# Reading the interface of a minibinder against a YheU family protein

The binder covers a mixed surface on its target, a YheU family protein from Catenulispora. Strands and adjoining loops present aromatic and small aliphatic side chains, while the end of a helix and several loops add acidic groups. The binder itself is a helical miniprotein of 87 residues.

Target sequence: MDRVDLEALVVRLVDQVQRDGYAVEYEVEDPASLRELLRHEARHRGIRIQTGTVTADERAVWVYRPAEGESPRTSEEAE

Starting design: MLSEEEREAERRFYRRLRFQLVIADGLSPRQIRRMARALMRQLRHSEETEFRDYSPEQARVQRRVLRALLRGASPEEVRRRFGIPPQ

Here is the predicted structure of the unmutated complex.
């Protein structure tokens, strides 16, 4: 996936999580890089997010916007 | 019956459904409902989401799964009800 496509994906996923509270992307070439870019974009927009992968398939990345007062998932804190 | 493209799309659909339930296994009941509501909205307004290429039948199945989760069914109950294998 080239840089332009990755940037567009990041914008789309953060738009979805900001609007809906949850987003997921499958068949991600580099999950660690995508998660870092998602955190960067969320910080830029001033929203709090959590991200993770699917245990059975590390190439699926989910993004979640906690409700006020909700505890974060453990994997976000470890990352 | 099914073309090669339709078979691939069906495999992709059920794989994604399995992954949704695997993600839900790690969530609290409240978090599962929030995930299901978000996915339901994305299914309805699907143009720039993973759901844009879902067939009407796939969208119908996806909606039934999400509705069951919204009503409080556990991921295990959904797997059993819809015949979805575990990971």
């Amino acid at each position: 996936m080239d840089r332009v496509d990755l940037e567009a994906l990041v914008v789309r996923l953060v738009d979805q999580v900001q609007r809906d509270g949850y987003a997921v992307e499958y068949e991600v070439e580099d999950p660690a890089s995508l998660r870092e870019l998602l955190r960067h974009e969320a910080r830029h927009r001033g929203i709090r997010i959590q991200t993770g992968t699917v245990t059975a398939d590390e190439r699926a990345v989910w993004v979640y916007r906690p409700a006020e007062g909700e505890s974060p998932r453990t994997s976000e804190e470890a990352e | 019956m099914l073309s090669e493209e339709e078979r691939e799309a069906e495999r992709r659909f059920y794989r994604r459904l399995r992954f949704q339930l695997v993600i839900a296994d790690g969530l609290s009941p409240r978090q599962i409902r929030r995930m299901a509501r978000a996915l339901m909205r994305q299914l309805r307004h699907s143009e720039e989401t993973e759901f844009r290429d879902y067939s009407p039948e796939q969208a119908r199945v996806q909606r039934r799964v999400l509705r069951a989760l919204l009503r409080g069914a556990s991921p295990e109950e959904v797997r059993r009800r819809f015949g979805i294998p575990p990971q």

At the start, binder helix 1 lies against target Y26, E27, V54, D57 and W62, and helix 2 against target D20, Y22, Y64 and E70. All structures here, and all gains, losses and neutral effects, are computed rather than measured. Each candidate is made from, and compared with, the best design so far, called the working design.

## Candidate 1

If Q to H at position 31 and Q to I at position 87 are built into the binder, the target is predicted to find it a far looser partner. Binder Q31, in helix 2, hydrogen-bonds to target E70, and the terminal Q87 rests on target A56. The variant cannot be placed reliably, and neither edit can be blamed alone.

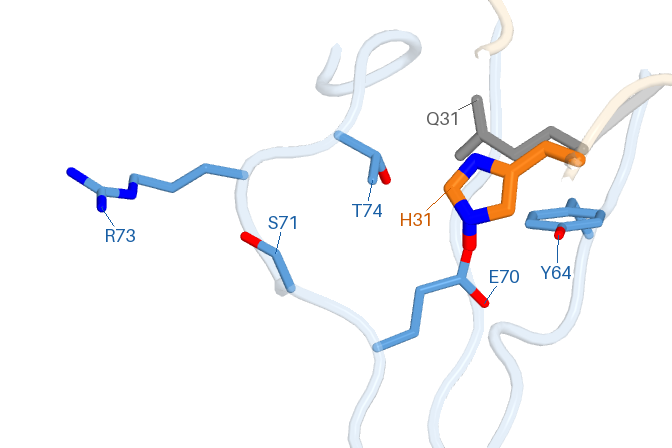
Q to H at position 31 near target Y64 and E70, with the old side chain gray, the new one orange and target residues blue. The close-ups each come from a single predicted structure, whose polar contacts are dashed; the description keeps to bonds found in a majority of the models.

## Candidate 2

With R to L at position 16, the modelled interaction is greatly weakened. The arginine, in helix 1, lies against target Y26, whereas the leucine variant has no dependable binding geometry. Leucine can also pack against a ring, so the arginine's reach or charge probably matters here.

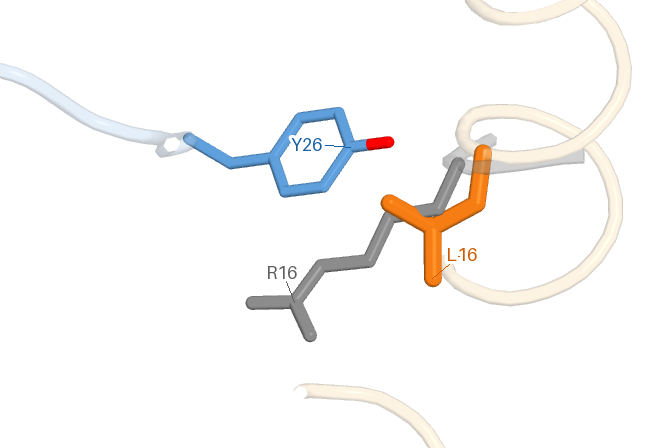
R to L at position 16, beside target Y26.

## Candidate 3

For Q to F at position 20 with Q to V at position 87, predicted affinity falls below that of the working design. Either side chain at binder position 20 only grazes target Y26. V87 gives up target A56 and merely brushes E58, and binder L27 loses target R73. The added hydrophobic surface seems to find nothing to cover.

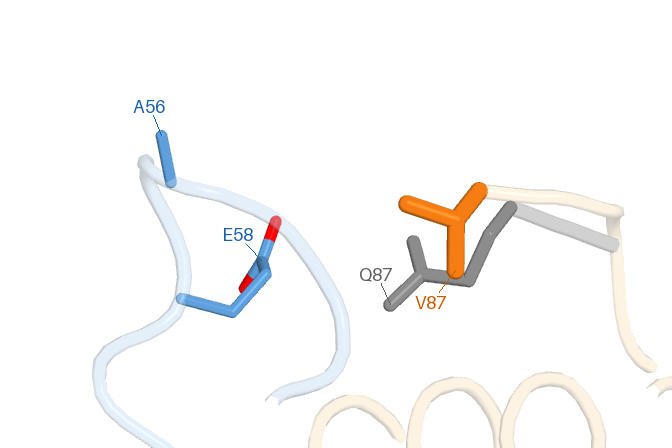
Q to V at position 87, with target A56 and E58.

## Candidate 4

If E to Y at position 48 is introduced, the binder is expected to hold the target about as well as before. This loop residue trades a backbone hydrogen bond to target Q16 for a glancing contact with target R12, while binder I23 picks up target Y22. These changes may cancel, and the edit is not kept.

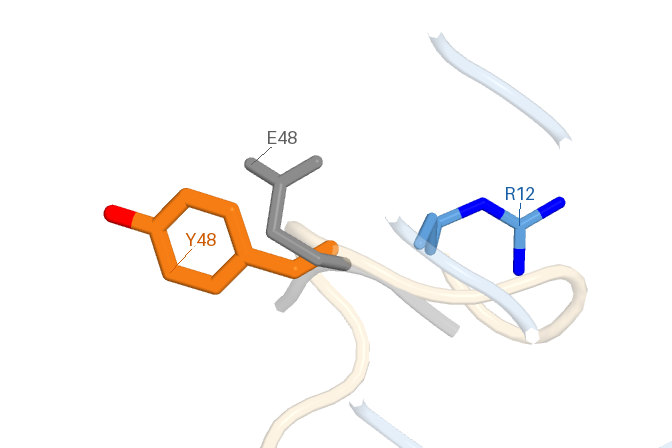
E to Y at position 48, near target R12.

## Candidate 5

In the variant with Q to F at position 42 and T to N at position 49, the computed interaction is much weaker. Binder Q42, in helix 2, hydrogen-bonds to target D20 and the backbone of Y22, while the loop residue T49 hardly reaches target Q16. No reliable pose emerges. Phenylalanine cannot make those bonds and is the likelier cause, though it is not tested alone.

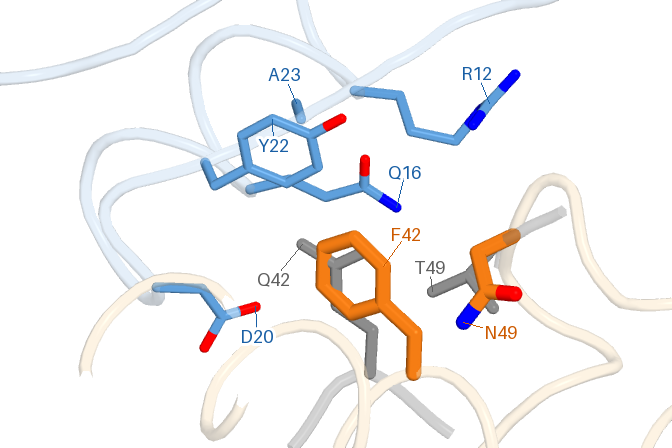
Q to F at position 42 and T to N at position 49, with target Q16, D20 and Y22.

## Candidate 6

For G to W at position 26 with A to K at position 38, predicted affinity drops sharply. The backbone of binder G26 hydrogen-bonds to target R73, and binder A38 sits against target D20 and Y22. Either larger side chain could crowd a close approach, but the variant's placement is too uncertain to tell.

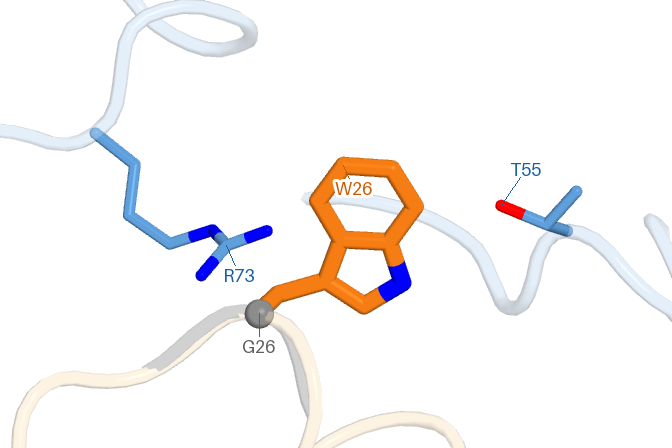
G to W at position 26, laid onto the working design's pose near target T55 and R73.

## Candidate 7

If L to G at position 27 and E to W at position 50 go in together, the binder is predicted to be a much looser partner. Both are loop positions, with L27 against target R73 and E50 against target Y26. The variant finds no trustworthy pose. Lost packing and added flexibility at 27, or bulk at 50, could be responsible.

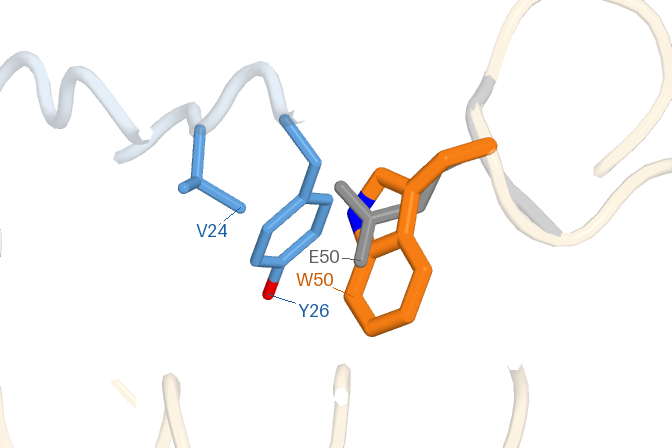
E to W at position 50, laid onto the working design's pose near target V24 and Y26.

## Candidate 8

With R to M at position 34 and E to D at position 50, the modelled interaction is weakened. Binder R34, in helix 2, forms a salt bridge with target E70, hydrogen-bonds to Y64 and the backbone of R65, and lies against Y64 and A67. Methionine, lacking the guanidinium group, only skims Y64. Binder D50 also sits near the like charge of target E25, and binder L27 loses target R73, so both edits may contribute.

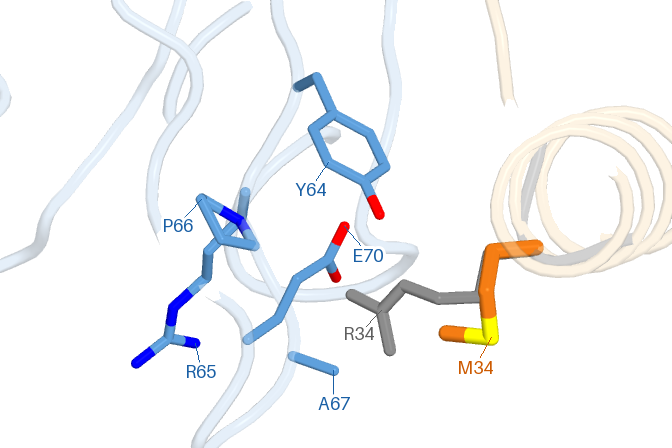
R to M at position 34, with target Y64, R65, A67 and E70.

## Candidate 9

For F to S at position 19, predicted affinity improves greatly, and this becomes the working design. The phenylalanine, in helix 1, touches target Y26, V54 and D57. Serine lets go of Y26, keeps the other two and adds a hydrogen bond to D57.

Its neighbours gain as well: binder R15 meets target D57, binder R16 forms a salt bridge with target E27, and binder I23 reaches target Y22. A small hydroxyl side chain plausibly suits the carboxylate while letting the helix settle against the surface.

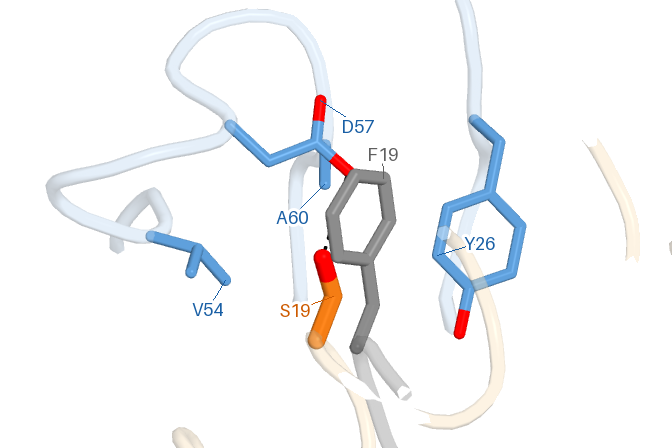
F to S at position 19, with target Y26, V54 and D57.

## Candidate 10

If R to E at position 34 and R to E at position 41 are introduced, a far looser complex is predicted. Binder E34 loses the arginine's network and faces the like charge of target E70. Binder E41 still touches target D20, but without the salt bridge or backbone hydrogen bond. Binder I23 also loses target Y22. New contacts elsewhere, to target Y26 and Q16, apparently cannot offset placing acids opposite acids.

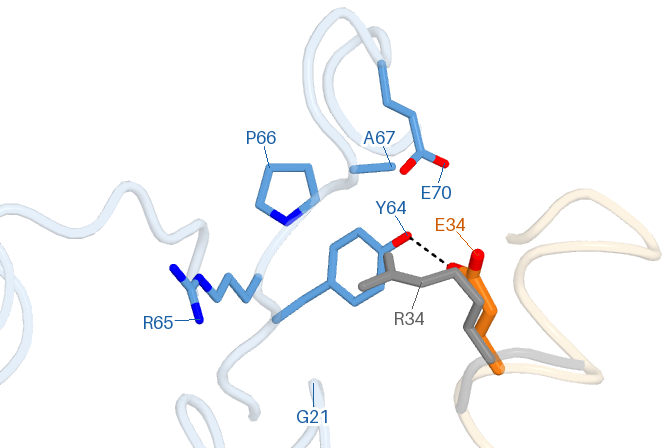
R to E at position 34, with target Y64, A67 and E70.

## Candidate 11

In the variant with S to V at position 19, the computed interaction is weaker. Valine regains target Y26 but has no hydroxyl for D57. Binder R15 loses target D57, binder R16 its bridge to target E27, and binder E48 a backbone bond to target R12. New hydrogen bonds from binder Q20 and Q42 do not appear to make up the difference.

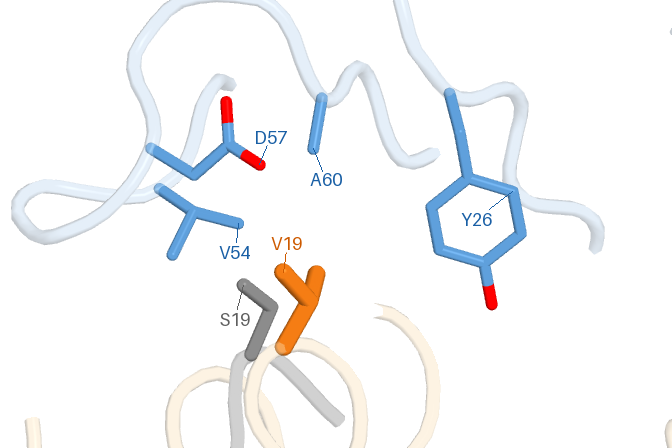
S to V at position 19, among target Y26, V54 and D57.

## Candidate 12

For I to K at position 23 with G to Q at position 26, predicted affinity is far below the working design's. Binder I23 occupies a hydrophobic patch of target Y22, V54 and W62, and binder G26 offers its backbone to target R73. Burying a lysine in that patch should be costly, although with two edits and no credible pose this remains an inference.

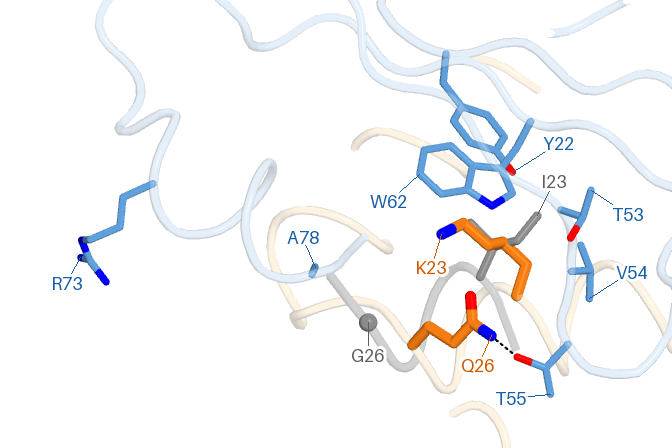
I to K at position 23 and G to Q at position 26, with target Y22, V54, W62 and R73.

## Candidate 13

If S to N at position 19 is combined with R to P at position 52, the binder is expected to hold far more loosely. Asparagine keeps serine's packing and its hydrogen bond to target D57, yet binder R15, R16 and E48 lose the same contacts as with valine. Binder R52, though close to target R12, forms a salt bridge with target E25. Proline makes no lasting contact and may distort the loop, so either edit could matter.

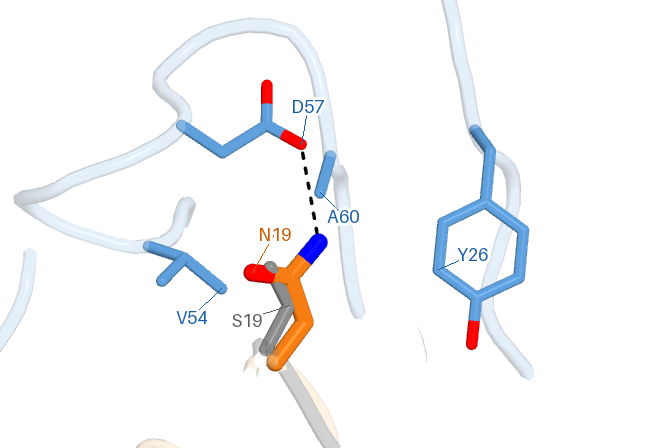
S to N at position 19, beside target V54 and D57.

## Candidate 14

With L to F at position 27 and A to L at position 38, the modelled interaction is weakened. Binder F27 exchanges target R73 for W62 and Y64. Binder L38 still lies on target D20 and Y22, but binder R41 and Q42 both lose hydrogen bonds to D20, and R41 its packing there. The leucine may be propping helix 2 away.

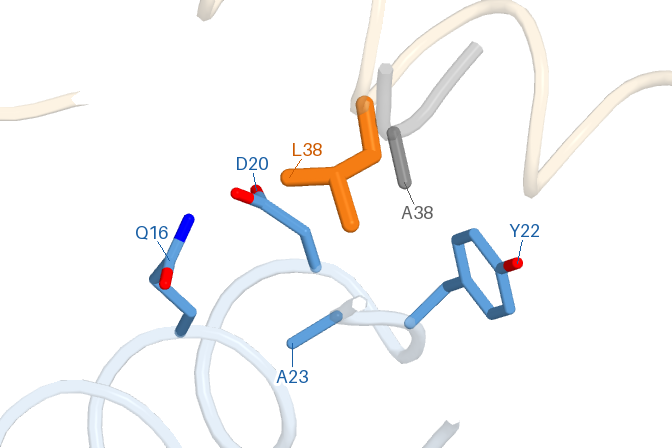
A to L at position 38, with target D20 and Y22.

## Candidate 15

For S to H at position 19, predicted affinity diminishes steeply. Histidine touches target Y26, V54 and D57, as phenylalanine does, and makes no hydrogen bond to D57. The contacts that binder R15, R16 and I23 gain with serine all disappear, suggesting that even a polar ring is too bulky here.

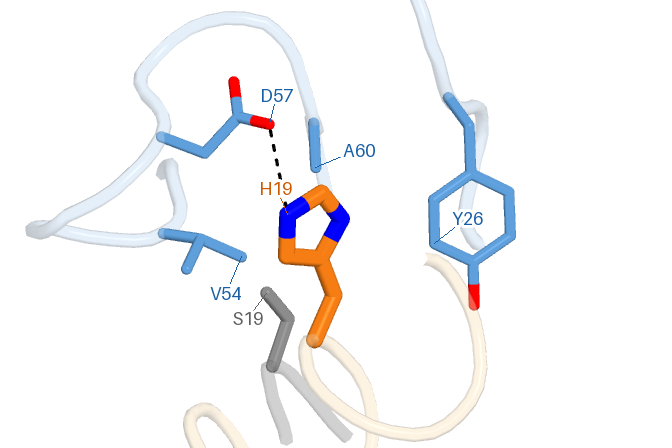
S to H at position 19, with target Y26, V54 and D57.

## Candidate 16

If M to L at position 40 and E to A at position 50 are built in, the target is predicted to find a tighter partner, and both edits join the working design. Position 40, in helix 2, has no consistent target contact before or after. Binder A50 lies on target V24 and Y26 as the glutamate does, while binder I23 loses target Y22.

The contacts do not explain the gain. Removing an acid near target E25 may help, or leucine may steady the binder's fold, but the two effects are not separated.

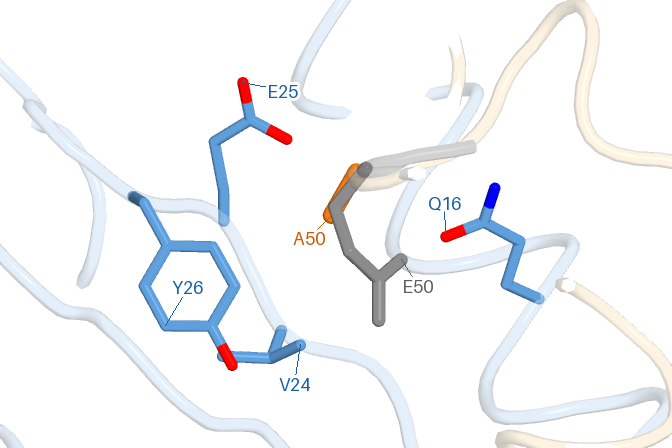
E to A at position 50, with target V24, E25 and Y26.

## Candidate 17

In the variant with A to S at position 38, the computed interaction is weaker. Serine keeps the packing against target D20 and Y22 and even adds a hydrogen bond to the D20 backbone, so the contacts alone do not account for the loss. Desolvating the hydroxyl, or serine's lower helix propensity, may cost more than the bond returns.

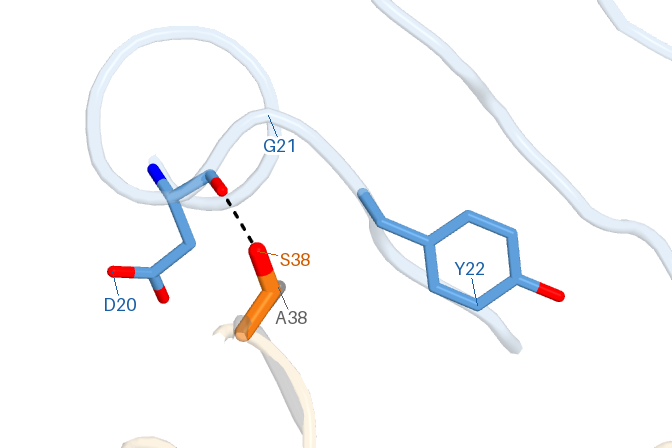
A to S at position 38, with target D20, G21 and Y22.

## What the target wants

Candidate 16 is the best design overall, with predicted binding far better than the start and a confidently modelled interface. It carries F to S at position 19, M to L at position 40 and E to A at position 50.

Final design: MLSEEEREAERRFYRRLRSQLVIADGLSPRQIRRMARALLRQLRHSEETAFRDYSPEQARVQRRVLRALLRGASPEEVRRRFGIPPQ

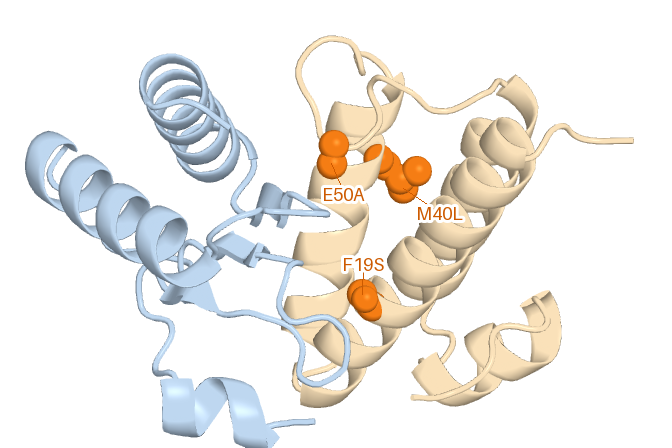
The final complex, with the target pale blue, the binder pale orange and side chains that differ from the start as orange spheres.

On binder helix 1, the predictions favor a small hydrogen-bond donor at position 19, facing target D57. They favor arginine at 16, which lies on target Y26 and joins binder R15 in pairing with target E27. A hydrophobic residue at 23 appears to suit target V54 and W62.

On helix 2, they favor alanine at 38, against target D20 and Y22. Paired edits suggest, less directly, keeping arginines at 34 and 41 and glutamines at 31 and 42 to engage target E70 and D20. In the following loop, the favored design has alanine at 50 and arginine at 52, the latter paired with target E25.

The predictions argue against rings or valine at 19, leucine at 16 and serine at 38, and probably against bulk at 38, a charge at 23 and acids facing the target's carboxylates.